Interviewer: We have a nanobody designed against an slr1659 superfamily regulator from Nannocystis sp.

The target sequence is: MEVRETEAVVRFSPETATVYFSGALRLANVKAYDNVAKLLHAAAAQVGEQPLVLDFKELKFLNSSGITALSLFVVGARKAGKPQLKLVGSKATAWQQKSLANFQMLWKEVPLVIE

The starting design is: DVQLVESGGGLVQAGGSLRLSCAASGFSKNVYIEYWGRQAPGKGREWVSGISWDEGRTAYASSVKGRFTISRDNAKNTLYLQMNNLKPEDTALYYCVKGPYIIFDPDDDADDYQYWGQGTQVTVSS

Predicted structure:
Amino acid sequence: MEVRETEAVVRFSPETATVYFSGALRLANVKAYDNVAKLLHAAAAQVGEQPLVLDFKELKFLNSSGITALSLFVVGARKAGKPQLKLVGSKATAWQQKSLANFQMLWKEVPLVIE
Amino acid sequence: DVQLVESGGGLVQAGGSLRLSCAASGFSKNVYIEYWGRQAPGKGREWVSGISWDEGRTAYASSVKGRFTISRDNAKNTLYLQMNNLKPEDTALYYCVKGPYIIFDPDDDADDYQYWGQGTQVTVSS
Repeated sequence: MEVRETEAVVRFSPETATVYFSGALRLANVKAYDNVAKLLHAAAAQVGEQPLVLDFKELKFLNSSGITALSLFVVGARKAGKPQLKLVGSKATAWQQKSLANFQMLWKEVPLVIE
Repeated sequence: DVQLVESGGGLVQAGGSLRLSCAASGFSKNVYIEYWGRQAPGKGREWVSGISWDEGRTAYASSVKGRFTISRDNAKNTLYLQMNNLKPEDTALYYCVKGPYIIFDPDDDADDYQYWGQGTQVTVSS
């Protein structure tokens, strides 16, 4: 499963239970992220009881509408009690450490690994 | 329309205390985090303290941890910031924000899911 935008790709790998974000996500508004949200929900359904990993190591930029769309997904997963989530980011991208911390405010128990 | 109105600012001597309030009116959607930011004259905005709406989780900037306490009264739809042991470097316009996340980096673009107050001035004299 994947979503291709002009500057970004979002791809789910069932083999690793991981959604990979790459490029730059700067879609115009939260509605424009609907296809990304659908991919995330489909990935969540497919991993079952295993953690879903969100891997941001190749994502150079995520705009405010993107953070909002991901925040809505995180809240939804927490309310449903599934899937468990794991967040992976990169030390090379300083914005990620701060922005990814937001998701832990929404669901404290979600591991965040900065590599 | 949603309106956020801050109050409780003023002039206080170093070591003093103030309690800020942010009263909300109107309907809001997708508010999962509420937070205080501040902006000193000639400086960029910085986040101060945040609280998650539905679980009461809190976070503090390192510069205020142990001195400031964020809290919320759901019945009054009001966010509070108790500020103790105030220092001259705490002087700033303090504003509340409600939305789905905290804007930690002042260079981030805001979307239309954020609700902003106008701010209340806190001035700490030495």

How does it sit?

Designer: All three CDR loops meet a mostly helical surface. Numbering each chain sequentially, without an antibody scheme, CDR1's Asn30, Tyr32 and Ile33 cover a hydrophobic patch formed by target Leu72, Val75, Met105 and Leu106. CDR2's Asp54 and Glu55 form salt bridges with target Arg78, and CDR3 spreads over the target around Ser64, Thr68, Lys98 and Asn102. Every structure and binding effect here is a computed prediction, not a measurement.

Interviewer: What does the first trial, Phe104Tyr in CDR3, do?

Designer: It is predicted to bind far worse than the start. Phe104 rests against target Lys98, whereas the tyrosine version cannot be placed reliably. The added hydroxyl may be hard to accommodate, but there are no trustworthy contacts to check.

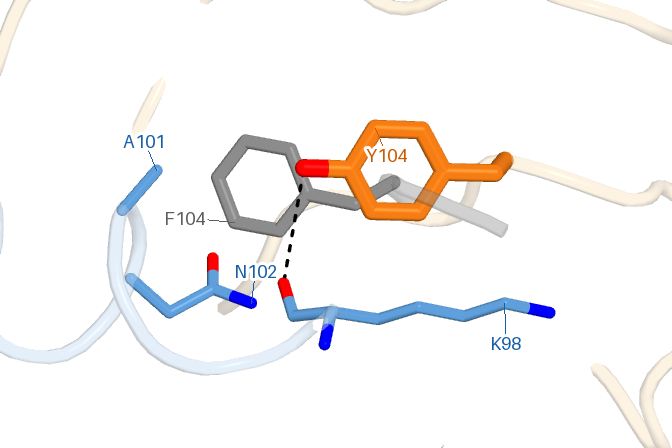
Phe104Tyr, with the old side chain in gray, the new one in orange, and target Lys98, Ala101 and Asn102 in blue. The close-ups each come from a single predicted structure, whose polar contacts are dashed; a bond that most other predictions lack is treated as absent in the text.

Interviewer: And Asp54Glu, in CDR2?

Designer: Predicted binding is about the same, so the starting design remains the current lead. The longer glutamate keeps the salt bridge to target Arg78, lies against that residue and also pairs with target Lys79. An extra charge pair need not mean a better interface.

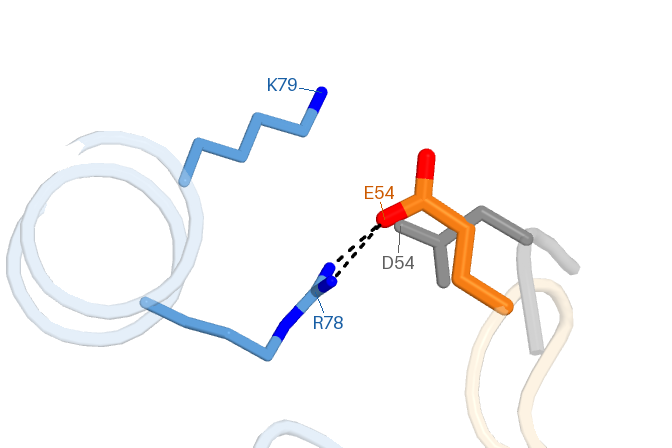
Asp54Glu beside target Arg78 and Lys79.

Interviewer: What about Tyr32Phe, in CDR1?

Designer: That is predicted to bind better, and it becomes the current lead. The ring still covers target Leu72, Val75 and Leu106 and now meets Ser71, while binder Asp54 settles against target Arg78. I infer that this greasy patch prefers a ring without a polar hydroxyl.

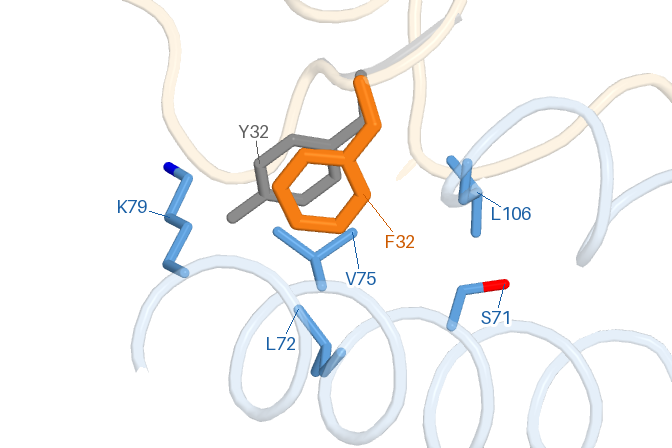
Tyr32Phe among target Ser71, Leu72, Val75 and Leu106.

Interviewer: How do Asn30Gln and Phe32Leu fare together in CDR1?

Designer: The pair is predicted to bind far worse and is dropped. In the current lead, Asn30 touches target Leu72 and Phe32 covers the hydrophobic patch. With a longer amide and a smaller hydrophobe, no dependable binding arrangement emerges. This trial cannot divide the blame between them.

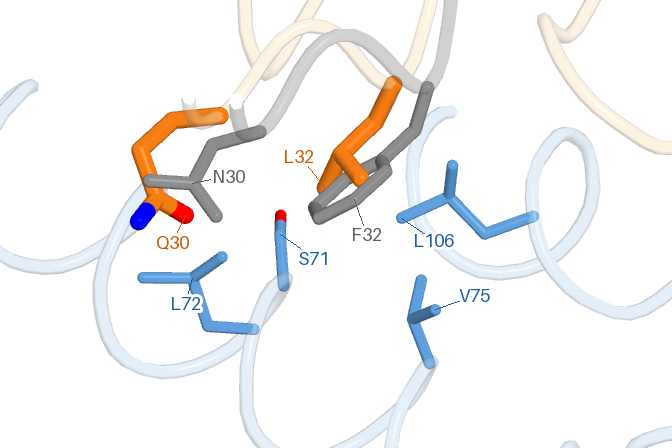
Asn30Gln and Phe32Leu with target Ser71, Leu72, Val75 and Leu106.

Interviewer: What happens with Asp54Tyr?

Designer: There is little change in predicted binding, and Asp54 stays. In the current lead it pairs with target Arg78 and Lys79. Tyrosine gives up those salt bridges, leans on target Val75 and Lys79, and hydrogen bonds to the lysine. Binder Glu55 gains contacts while Ile33 and Tyr101 lose some, so the changes may cancel.

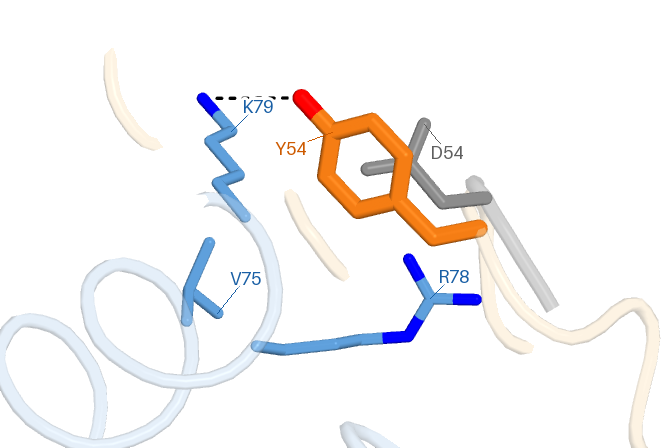
Asp54Tyr near target Val75, Arg78 and Lys79.

Interviewer: And Ile102Val, in CDR3?

Designer: It is predicted to bind far worse, so isoleucine stays. Ile102 hydrogen bonds through its backbone to target Asn102, and the valine design has no reliable placement. Valine is only a carbon shorter and offers the same backbone, so that bond does not explain the loss.

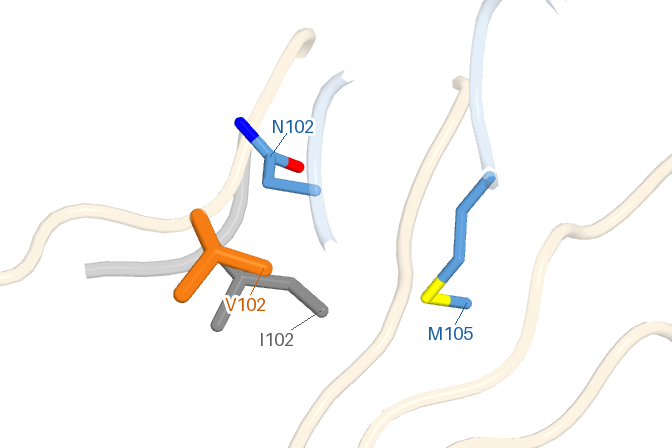
Ile102Val next to target Asn102 and Met105.

Interviewer: What does Phe32Arg do?

Designer: This too is predicted to bind far worse than the current lead. Phenylalanine's fit against target Leu72, Val75 and Leu106 gives way to a complex too uncertain to interpret. Burying a charge among hydrocarbon side chains is costly, which is a likely reason.

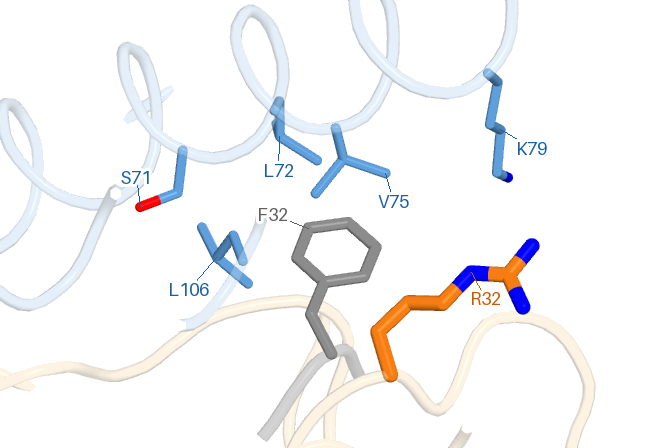
Phe32Arg with target Leu72, Val75, Lys79 and Leu106.

Interviewer: How about Tyr101His, in CDR3?

Designer: That design is predicted to bind far better and takes over as the current lead. Tyrosine lies against target Ser64, Ile67, Thr68 and Asn102. Histidine keeps those neighbours and adds hydrogen bonds to Thr68 and to both the side chain and backbone of Ser64. Its compact ring, whose nitrogens can donate or accept, seems to suit this polar spot. Elsewhere, binder Glu55 reaches target Leu106 and Trp107, and binder Phe104 reaches target Ser99, though binder Asp109 loses its backbone bond to target Ser64.

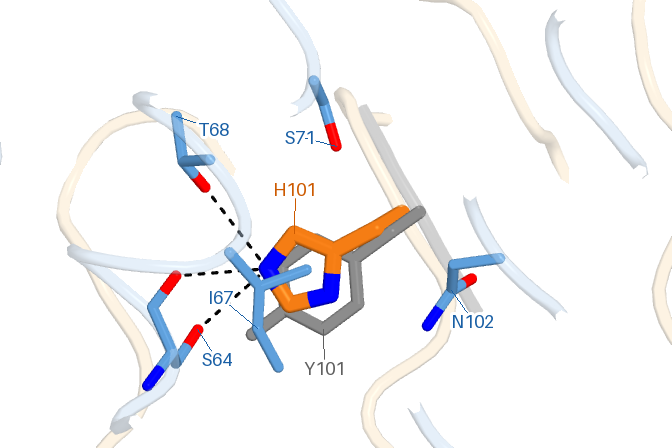
Tyr101His among target Ser64, Ile67, Thr68 and Asn102.

Interviewer: What about Phe32Leu on its own?

Designer: It is predicted to bind worse, so Phe32 is kept. Leucine still meets target Ser71, Val75 and Leu106 but loses Leu72, and contacts shift in CDR2 and CDR3. Being hydrophobic is apparently not enough, and the broad ring probably spans the patch better.

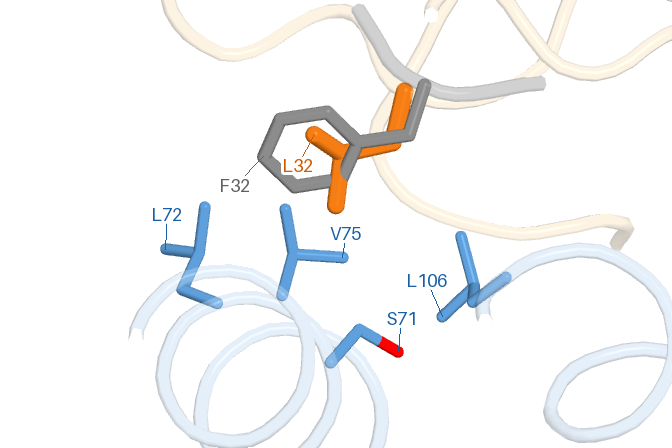
Phe32Leu against target Ser71, Leu72, Val75 and Leu106.

Interviewer: And Asp109His with Gln114Ser, both in CDR3?

Designer: Together they are predicted to bind far worse, and neither is kept. Asp109 only grazes target Ser64, as Gln114 does target Thr68, and neither replacement holds a lasting contact. Among other shifts, binder Ser52 loses its hydrogen bond to the backbone of target Met105. The effect may be indirect, perhaps through loop shape, and I cannot assign it to either mutation.

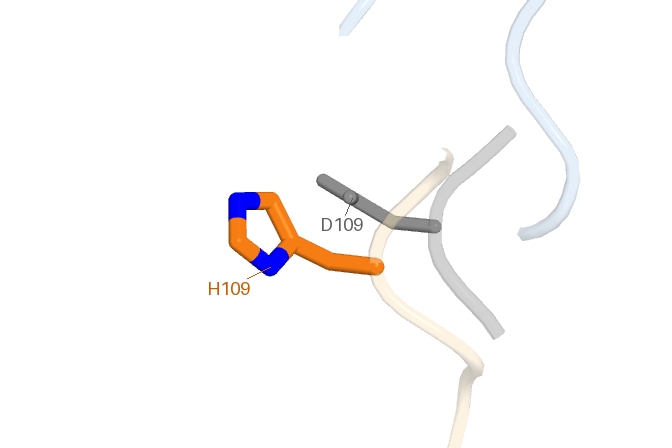
Asp109His, with no target residue near enough to be drawn.

Interviewer: What comes of Arg57Val, in CDR2?

Designer: Valine is predicted to bind better and joins the current lead. Both side chains touch target Met105 and Lys108, but valine brings no positive charge to a region that already holds target Arg78 and Lys108, so it may ease repulsion. Binder Glu55 trades its Arg78 salt bridge for a hydrogen bond to the Lys108 backbone, and binder Asp109 regains its bond to target Ser64.

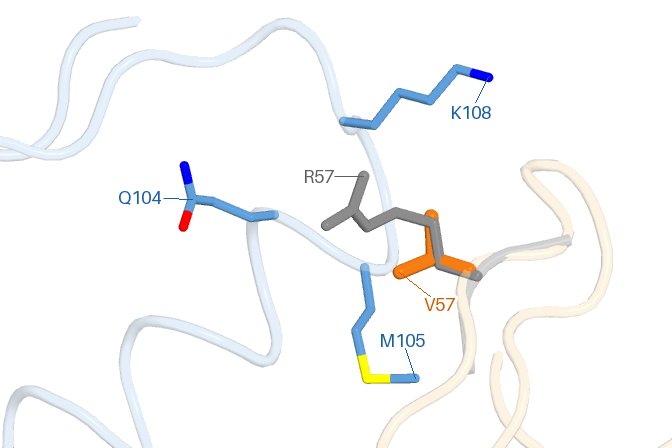
Arg57Val beside target Gln104, Met105 and Lys108.

Interviewer: How does Asp54Glu do in this background?

Designer: Once more, predicted binding is essentially unchanged, and aspartate stays. Glutamate keeps target Arg78 and adds a salt bridge to target Lys79, while binder Glu55 switches back from the target's Lys108 backbone to Arg78. Either acid seems to serve.

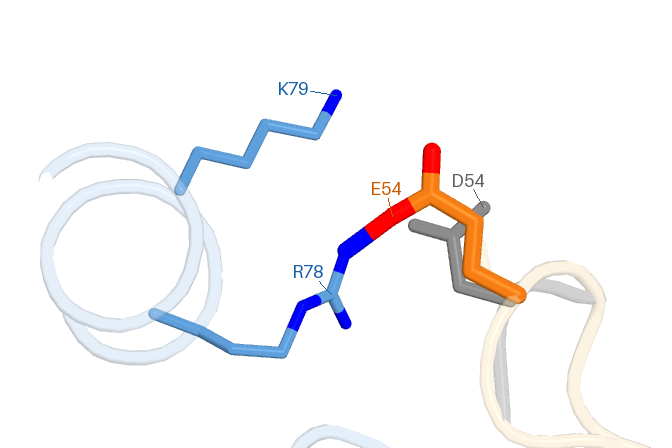
Asp54Glu with target Arg78 and Lys79.

Interviewer: What about Ser28Asp in CDR1 with Gln114His in CDR3?

Designer: The combination is predicted to bind better, so both carry forward. Binder position 28 has no persistent target contact before or after. His114 brushes target Ser64 and Thr68, where glutamine brushes only Thr68. Binder Glu55 again swaps the target's Lys108 backbone for Arg78, and binder Asp109 loses its backbone bond to target Ser64. These contacts do not explain the gain, and neither mutation can take the credit alone.

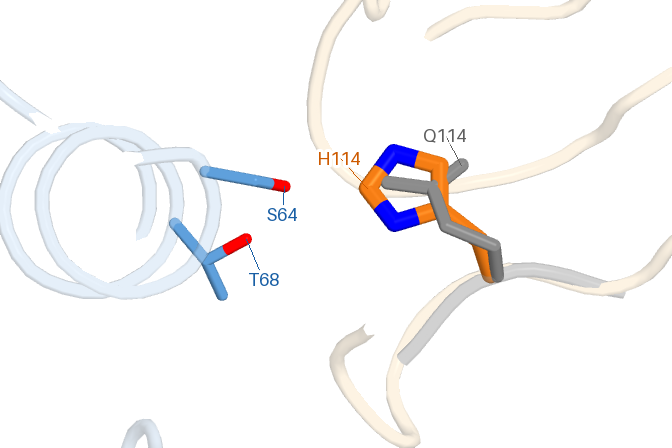
Gln114His near target Ser64 and Thr68.

Interviewer: And Ile51Val, in CDR2?

Designer: It is predicted to bind about as well as the current lead, which stands. Either side chain only skims target Met105, so trimming it probably removes little.

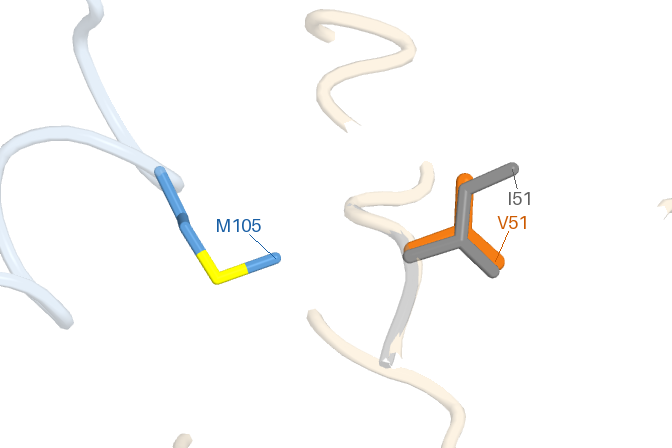
Ile51Val near target Met105.

Interviewer: What does Phe32Glu do?

Designer: Glutamate is predicted to bind worse and is not kept. It retains target Val75 and Leu106 and forms salt bridges with target Arg78 and Lys79, but loses Leu72, as leucine does. The charge pairs apparently cannot replace the ring's cover of the patch.

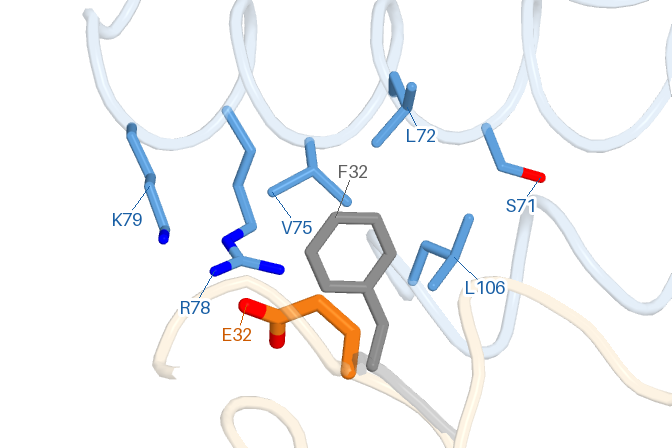
Phe32Glu among target Leu72, Val75, Arg78, Lys79 and Leu106.

Interviewer: Which design comes out best overall?

Designer: The one carrying Ser28Asp, Tyr32Phe, Arg57Val, Tyr101His and Gln114His. It is predicted to bind far better than the start, with a confidently modelled interface.

Its sequence is: DVQLVESGGGLVQAGGSLRLSCAASGFDKNVFIEYWGRQAPGKGREWVSGISWDEGVTAYASSVKGRFTISRDNAKNTLYLQMNNLKPEDTALYYCVKGPHIIFDPDDDADDYHYWGQGTQVTVSS

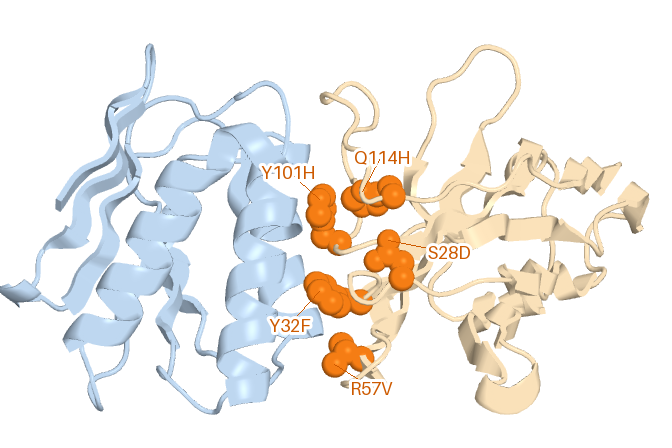
The whole final complex, with the target in pale blue, the binder in pale orange, and side chains that differ from the start as orange spheres.

Interviewer: So what does this target want from a binder?

Designer: The predictions favor histidine at binder position 101, hydrogen bonding to target Ser64 and Thr68, and phenylalanine at 32, spanning target Leu72, Val75 and Leu106. At binder position 57, beside target Met105 and Lys108, they prefer small, neutral valine to arginine. Binder Asp54 and Glu55 complement target Arg78, though position 54 also accepts glutamate or tyrosine. Binder Asp28 and His114 are supported only as a pair.

They also favor keeping the binder's Ile102 and Phe104, where even the close relatives valine and tyrosine, respectively, are costly. They argue against a charge or a smaller hydrophobe at position 32, and against combining Asp109His with Gln114Ser. Extra salt bridges to target Lys79 bring no predicted gain, so they are no reason to give up hydrophobic cover.